# Reading a nanobody interface: designs against ARAD1C25916p

Our target is ARAD1C25916p, a protein from the Saccharomycetales yeasts, and the sequence shown may be just one domain of it. Our binder is a nanobody of 121 residues. Every structure here is computed, and every verdict on binding comes from those structures, with nothing measured.

Target sequence: MTNDLQYQFSVTVPFETSRQANIALKSLDPDPELKPDQLNKVLSVKGNDLCATFSAVTDRTLRVGVNSFFDNLNLVVECMDQLDTVRG

Starting nanobody: QVQLQESGGGLVQPGGSLRLSCAASGRIFRLYLVSWFRQAPGKEREFVAVAGLRLEATFYADSVQGRFTVSRDDAKNTVYLQMNSLKPEDTAVYYCAIARGLDFDGPGAYWGQGTQVTVSA

This is the structural model for those sequences.
């Protein structure tokens, strides 16, 4: 079986609330992929979990896409943690 | 900021099993990924598997798919690599590395010291 997007990575990120997970979803899924035949990213929320699946034509393209996602996710989570810490 | 300690390596017969542990201590972020790498004598270091420490993630190199399994114990900040159906080609020093993504050569990555796995008759 041949699949042009043969390199796949999935991650499930737990949050404390569904509100946090949905905020993360909206922050991390703003642009449609300009080259969907090279990288496909699907984000969704299930309960308190942000679910992300990546598919790419090469390992390098996968790694670039996943690392870009994690860079943004780390910023979003850091912001949420700082706000919750100050309030709590 | 993070220290990693691998354990569980040793000498095993072909077809045997070993379980490696990678224990993390220090400042643990919930988005850390732990990757297993290995390096055989005279070869370049190669990727083996990824696990999440506080999140669900798994990915395996083709050479170990179906034989190796990652798992974690959140309470102990520990990731495990269960290695089954071991072959002489699996002989290597196994390392764990931790990062906030897959950039394990970058400045935010930390590496363990390695544990020797030897598969020999």
């Amino acid at each position: 079986m041949t699949n042009d997007l043969q390199y796949q990575f999935s991650v499930t990120v737990p949050f404390e609330t569904s509100r946090q997970a949905n905020i993360a979803l909206k922050s991390l899924d703003p642009d449609p992929e300009l080259k969907p035949d090279q990288l496909n990213k699907v984000l969704s929320v299930k309960g308190n979990d942000l679910c992300a699946t990546f598919s790419a034509v090469t390992d390098r393209t996968l790694r670039v896409g996943v690392n870009s996602f994690f860079d943004n996710l780390n910023l979003v989570v850091e912001c949420m943690d700082q706000l919750d810490t100050v309030r709590g | 900021q993070v220290q990693l300690q691998e354990s569980g390596g040793g000498l095993v017969q072909p077809g045997g099993s070993l379980r490696l542990s990678c224990a993390a201590s220090g400042r643990i972020f919930r988005l850390y990924l732990v990757s297993w790498f290995r390096q055989a004598p005279g070869k370049e270091r190669e990727f083996v598997a990824v696990a999440g420490l506080r999140l669900e993630a798994t990915f395996y190199a083709d050479s170990v798919q179906g034989r190796f399994t990652v798992s974690r114990d959140d309470a102990k900040n520990t990731v495990y690599l269960q290695m089954n159906s071991l072959k002489p080609e699996d002989t290597a020093v196994y390392y764990c590395a931790i990062a906030r993504g897959l950039d394990f050569d970058g400045p935010g990555a930390y590496w363990g010291q390695g544990t020797q796995v030897t598969v020999s008759a």

Residues are numbered sequentially along each chain, without an antibody numbering scheme.

The starting design lies across a strand and a helical face of the target. CDR2 follows the strand: Phe59 rests against the target's Gln8 and Phe9, Ala57 against Val11, and Leu55 against Val11 and Val13, while Glu56 makes a backbone-to-backbone hydrogen bond with Thr12.

The other loops take the helical face. In CDR1, Arg30 touches the target's Val77 and forms a salt bridge with Asp81, Leu31 nestles against Leu73, Asn74 and Val77, and Leu33 meets Phe70. In CDR3, Arg100 lies along the target's Asn74 and Leu102 against Val66, with backbone hydrogen bonds to Asn74 and Asn67 respectively.

Each mutant is built on, and compared with, the best design so far, which we call the working design. Substitutions are always in the binder.

## 1. Leu102 and Asp103

Should changing leucine 102 to isoleucine and aspartate 103 to glutamate make the nanobody bind worse than the working design?

Result: Yes, it is predicted to bind far worse. Leu102 had contacted the target's Val66 and bonded through its backbone to Asn67, while Asp103 only grazed Asn67. The mutant cannot be placed reliably on the target, so we have no new contacts to read. Isoleucine branches closer to the backbone and may strain this part of CDR3, but we cannot separate its effect from the glutamate's.

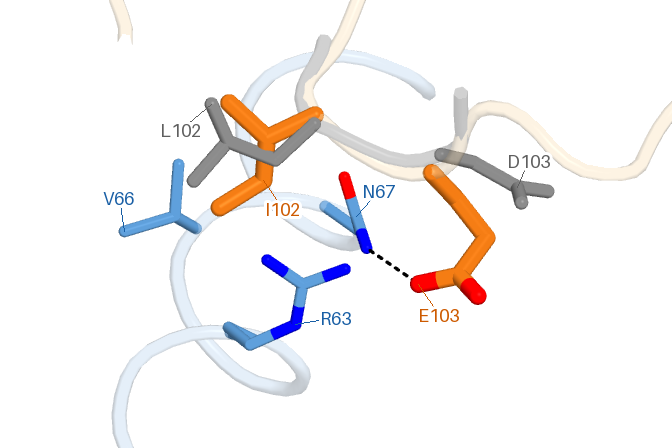
Leucine 102 to isoleucine and aspartate 103 to glutamate near the target's Arg63, Val66 and Asn67, with old side chains gray, new ones orange and target residues blue. Dashes in these pictures mark polar contacts in a single prediction; some don't hold up in repeat predictions, and the text doesn't count them.

## 2. Leu31

True or false: leucine 31 to threonine makes the nanobody a weaker binder.

Result: True, it is predicted to be weaker. Threonine still touches the target's Leu73 and adds a hydrogen bond to Asn74, but it gives up leucine's packing against Asn74 and Val77. In this setting, the new bond apparently does not repay the lost nonpolar contact. We keep leucine.

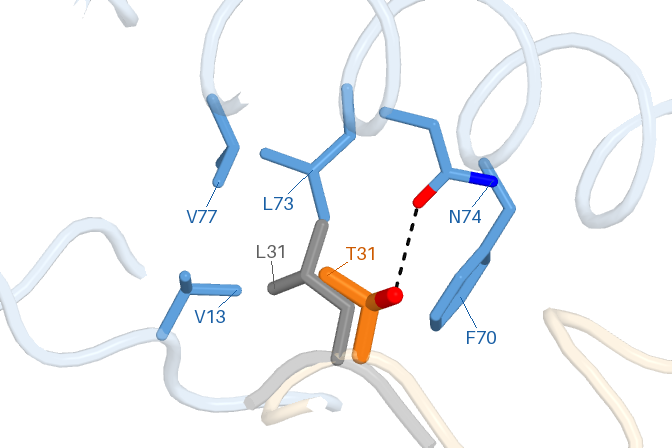
Leucine 31 to threonine, with the target's Leu73, Asn74 and Val77.

## 3. Phe59

Might the mutant with phenylalanine 59 to tyrosine be expected to bind more poorly?

Result: No, it is expected to bind better. The ring keeps its place against the target's Gln8 and Phe9, now also reaches Asp59 and Leu62, and hydrogen-bonds to Asp59. Elsewhere, the binder's Leu55 gains contact with the target's Phe70. Tyrosine probably suits this spot because it preserves the aromatic surface while offering a hydroxyl to a nearby carboxylate. This mutant becomes the working design.

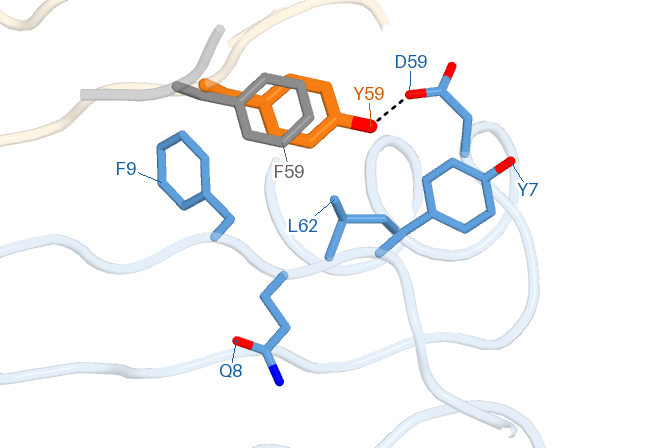
Phenylalanine 59 to tyrosine, with the target's Gln8, Phe9, Asp59 and Leu62.

## 4. Phe29

Does phenylalanine 29 to serine reduce binding?

Result: No, predicted binding holds. Neither side chain has a lasting contact with the target. There is some reshuffling: the binder's Arg100 trades its backbone bond to Asn74 for contact with Phe70 and a salt bridge to Asp71, and Leu31 lets go of Val77. These changes may roughly cancel, and the working design stands.

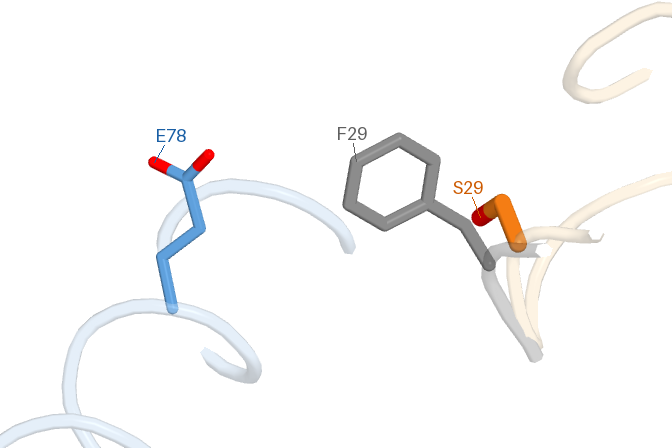
Phenylalanine 29 to serine, with the target's Glu78.

## 5. Leu55

Does leucine 55 to glycine make the association less stable?

Result: Yes, the modelled association is much less stable. Leucine had bridged the target's Val11 on the strand and Phe70 on the helical face, and glycine holds neither. The binder's Glu56 also loses its backbone bond to Thr12, Ala57 leaves Val11, and Tyr59 leaves Gln8.

New contacts from the binder's Leu33 to Phe9, and from Leu53 to Val11 and Val13, do not make up for this. We can infer that Leu55 anchors CDR2 along the strand, and it stays.

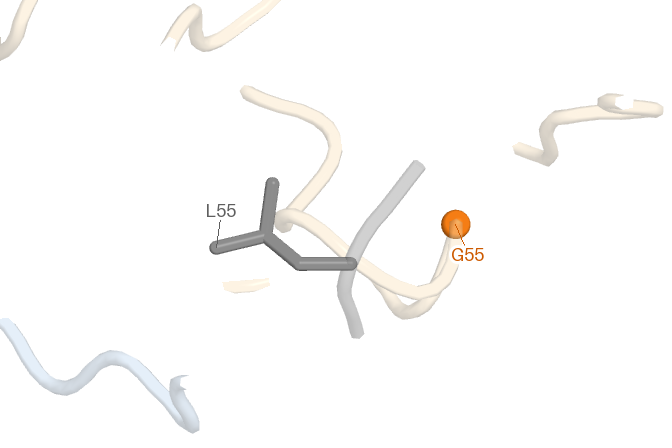
Leucine 55 to glycine, with the old binder laid onto the new pose.

## 6. Leu55 and Tyr59

Should leucine 55 to glycine, together with tyrosine 59 to arginine, give worse binding than the working design?

Result: Yes, it is predicted to bind worse. Gly55 again lacks leucine's contacts, the backbone bond to the target's Thr12 disappears, and the binder's Leu33 and Leu53 move onto the strand as before. Ala57 leaves Phe9 and Val11. Arg59 forms a salt bridge with the target's Asp59 but has none of tyrosine's packing.

The predicted loss is smaller than with glycine alone, so the salt bridge may compensate in part. That does not tell us how arginine would fare with Leu55 intact. We keep neither substitution.

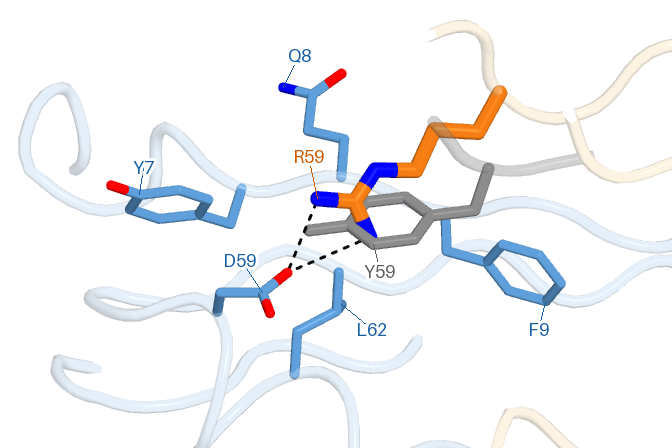
Tyrosine 59 to arginine, with the target's Gln8, Phe9, Asp59 and Leu62.

## 7. Leu31 and Leu33

True or false: leucine 31 to valine with leucine 33 to threonine makes a weaker binder.

Result: True, it is predicted to be far weaker. The leucines had covered the target's Leu73, Asn74, Val77 and Phe70, and the mutant finds no dependable position on the target. Shortening both side chains plausibly takes too much nonpolar surface from CDR1, though we cannot say which substitution costs more. The working design is unchanged.

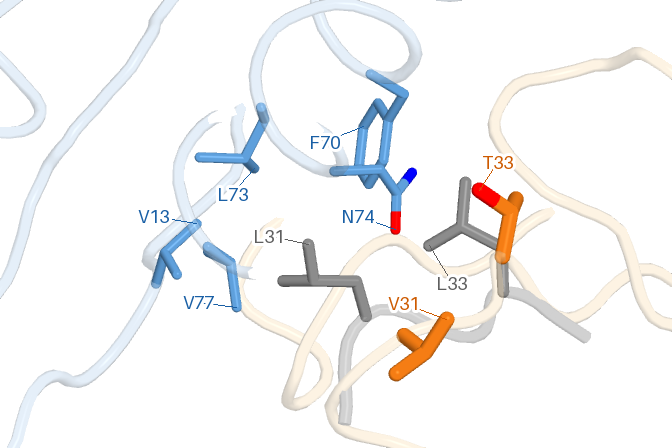
Leucine 31 to valine and leucine 33 to threonine, laid onto the earlier design's pose near the target's Phe70, Leu73, Asn74 and Val77.

## 8. Val34 and Ala57

Might valine 34 to methionine with alanine 57 to valine be expected to bind more poorly?

Result: Yes, poorer binding is expected. Position 34 stays off the target, and Val57 touches the same Phe9 and Val11 that alanine did, so the contacts do not explain the drop. Valine could crowd the strand, or methionine could disturb the nanobody's own packing. Neither is carried forward.

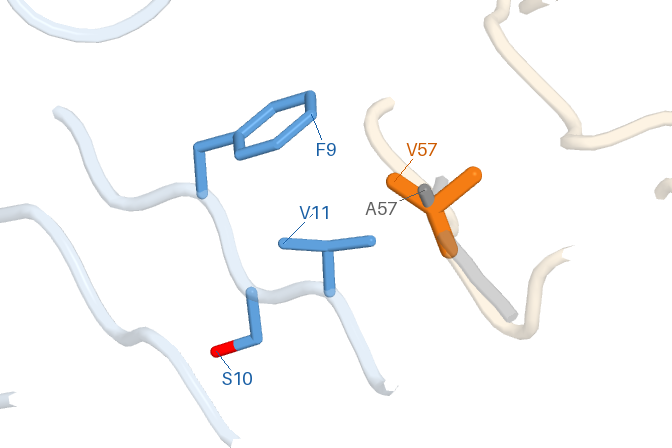
Alanine 57 to valine, with the target's Phe9, Ser10 and Val11.

## 9. Arg54

Does arginine 54 to methionine reduce binding?

Result: No, binding is predicted to stay about level. Both side chains merely brush the target's Pro14. The positive charge seems to contribute little here, and with no gain from removing it, arginine remains.

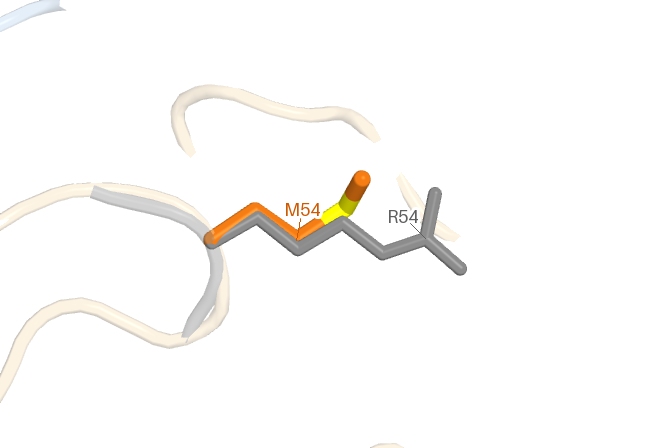
Arginine 54 to methionine in close-up.

## 10. Gly101

Does glycine 101 to asparagine make the association less stable?

Result: No, the modelled association becomes more stable. Glycine had only faint contact with the target's Asn67 and Phe70. Asparagine settles against Asn67 and hydrogen-bonds to Asp71. A modest polar side chain appears to fill an unused space among polar neighbours, and Asn101 joins Tyr59 in the working design.

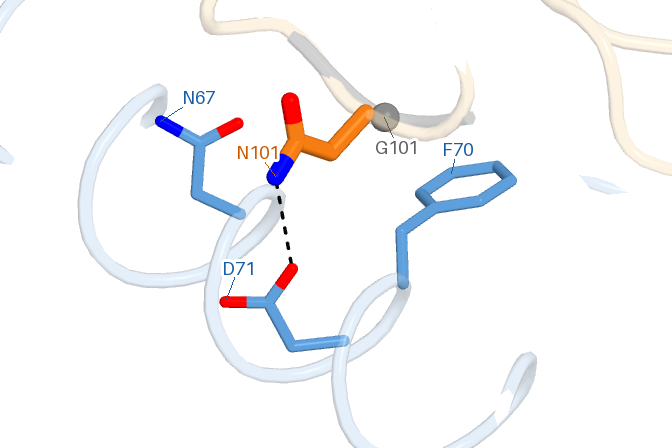
Glycine 101 to asparagine, with the target's Asn67, Phe70 and Asp71.

## 11. Leu31 and Ala99

Should leucine 31 to threonine, combined with alanine 99 to glycine, give worse binding than the working design?

Result: No, it is predicted to bind better. Thr31 loses the target's Val77 but keeps both Leu73 and Asn74, adding a hydrogen bond to Asn74. Position 99 makes no steady contact before or after. The binder's Leu55 gains Val13, while Arg100 loses a salt bridge to Glu78.

Recall that threonine alone lowered predicted binding in mutant 2. Gly99 might let the loops settle differently, but Tyr59 and Asn101 have also arrived since then, so we cannot assign the credit. Both substitutions enter the working design.

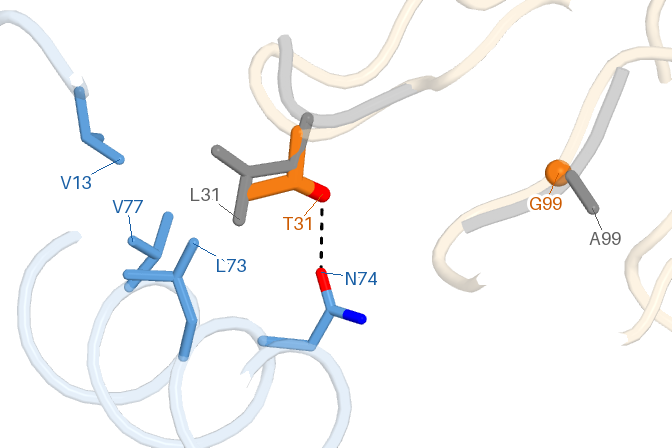
Leucine 31 to threonine and alanine 99 to glycine, with the target's Val13, Leu73, Asn74 and Val77.

## 12. Arg54

True or false: arginine 54 to isoleucine makes a weaker binder.

Result: False; predicted binding barely shifts. Arginine's glancing contact with the target's Pro14 disappears and nothing replaces it. As with methionine, this suggests that position 54 bears little of the interface. We retain arginine.

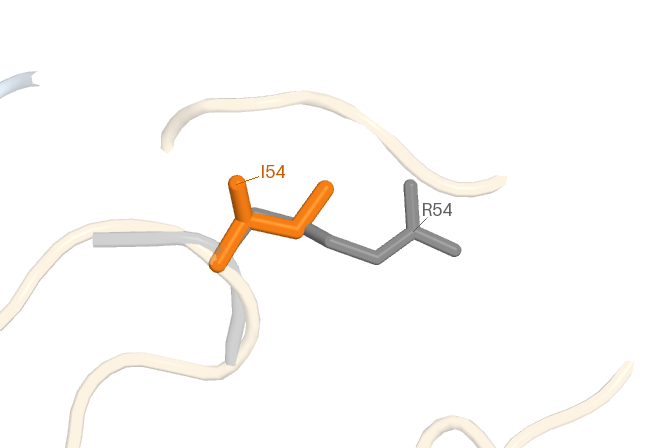
Arginine 54 to isoleucine in close-up.

## 13. Asn101

Might asparagine 101 to serine be expected to give poorer binding?

Result: No, similar binding is expected. Serine keeps the contact with the target's Asn67 but drops the hydrogen bond to Asp71. This refines our reading of mutant 10: occupying the space beside Asn67 may matter more than that particular bond. Asparagine stays.

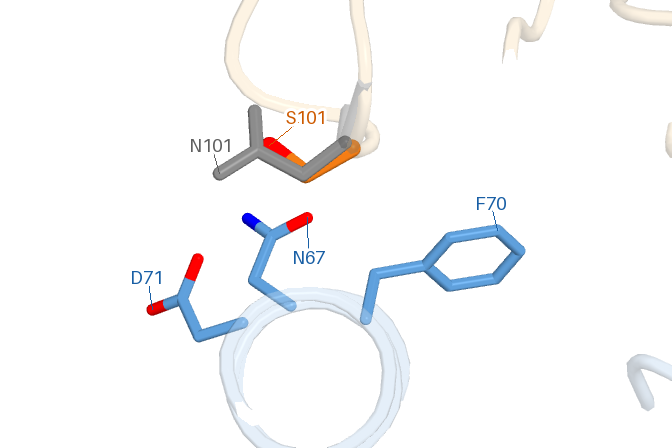
Asparagine 101 to serine, with the target's Asn67, Phe70 and Asp71.

## 14. Glu56

Does glutamate 56 to threonine reduce binding?

Result: No, computed binding holds steady. The hydrogen bond to the target's Thr12 runs between backbones, and threonine makes it too. That probably explains why the side chain can change so freely. The working design keeps glutamate.

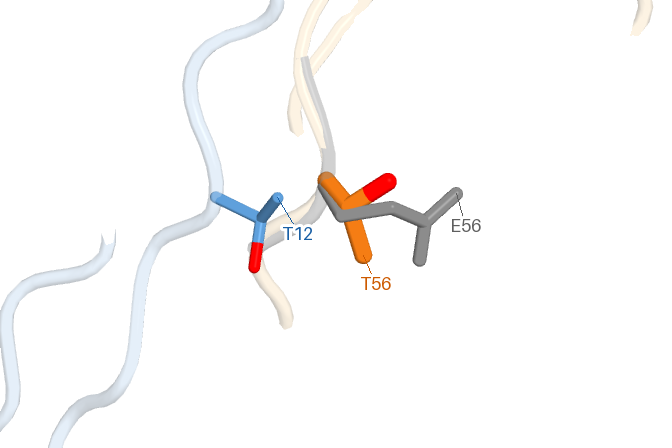
Glutamate 56 to threonine, with the target's Thr12.

## 15. Thr31 and Asn101

Does threonine 31 to aspartate with asparagine 101 to leucine make the association less stable?

Result: Yes, it is predicted to be far less stable. The nanobody sits differently, and neither new residue holds the target. Position 31 loses Leu73 and Asn74, and position 101 loses Asn67 and Asp71. A charge beside nonpolar Leu73 and a greasy side chain among polar residues are both plausible mismatches, and either could be responsible. We set this mutant aside.

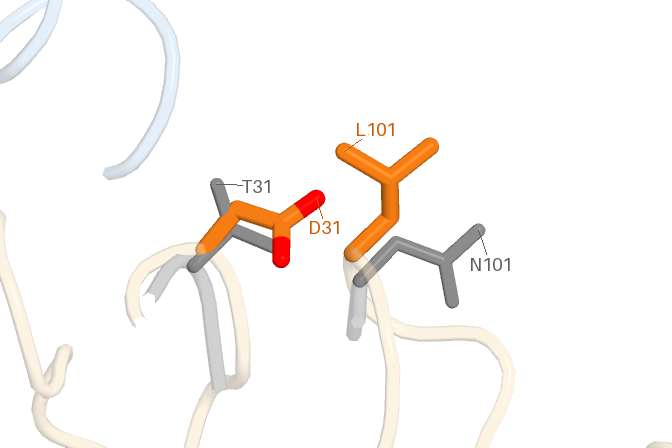
Threonine 31 to aspartate and asparagine 101 to leucine, with the old binder laid onto the new pose.

## 16. Arg30

Should arginine 30 to lysine make the nanobody bind worse than the working design?

Result: No, it is predicted to bind about the same. Lysine keeps the target's Val77 and loses the salt bridge to Asp81, instead touching Phe15 and hydrogen-bonding to the backbone of Pro14. The binder's Arg100 regains its salt bridge to Glu78. The exchange appears even, and Arg30 stays.

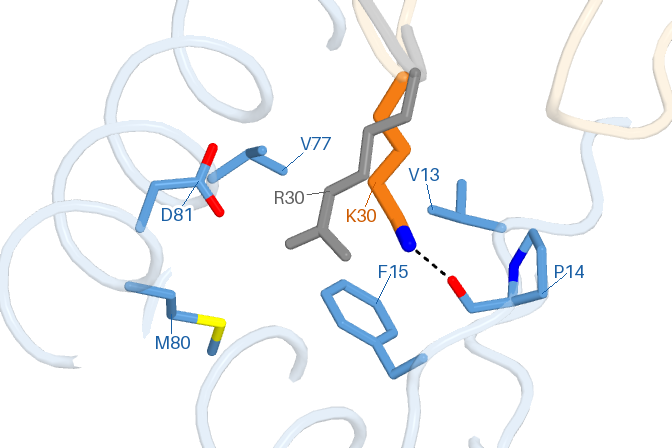
Arginine 30 to lysine, with the target's Pro14, Phe15, Val77 and Asp81.

## What this target wants from a binder

The best design is mutant 11, carrying Thr31, Tyr59, Gly99 and Asn101. It is predicted to bind far better than the start, with a confidently modelled interface.

Final nanobody: QVQLQESGGGLVQPGGSLRLSCAASGRIFRTYLVSWFRQAPGKEREFVAVAGLRLEATYYADSVQGRFTVSRDDAKNTVYLQMNSLKPEDTAVYYCAIGRNLDFDGPGAYWGQGTQVTVSA

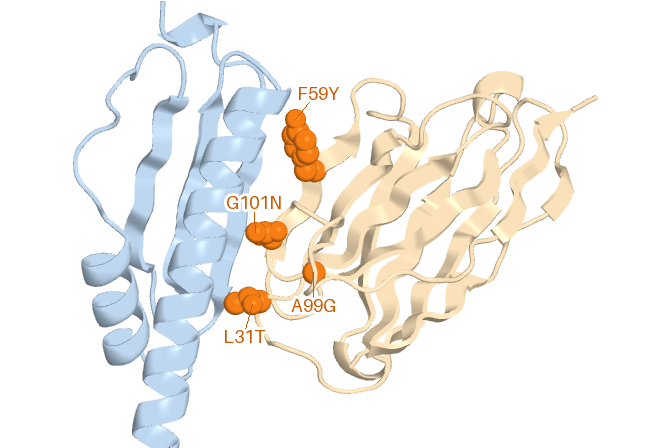
The whole final complex, with the target pale blue, the binder pale orange and side chains that differ from the start as orange spheres.

The predictions favor a binder that holds the strand and the helical face together. In CDR2, they favor a substantial nonpolar side chain at 55, where leucine spans the target's Val11, Val13 and Phe70, and tyrosine at 59, covering Gln8, Phe9 and Leu62 while bonding to Asp59. Position 56 contributes its backbone, and alanine remains the safer choice at 57.

On the helical face, they favor a small polar residue at 101, asparagine or serine, beside the target's Asn67. Leu33 against Phe70 and Leu102 against Arg63 and Val66 are worth preserving, although each was changed only as part of a pair. The final model also has Arg100 bonding to the target's Asn74 and framework Phe47 against Arg63, neither tested by substitution. Position 31 suits an uncharged residue touching Leu73 and Asn74, with threonine favored only alongside the other retained substitutions. Arginine and lysine both serve at 30, and positions 29 and 54 tolerate the changes tried.

The predictions argue against glycine at 55, shortening both CDR1 leucines at once, and the pairings Ile102 with Glu103, Met34 with Val57, and Asp31 with Leu101. Above all, they favor adding polar contacts while keeping the packing that holds the loops in place.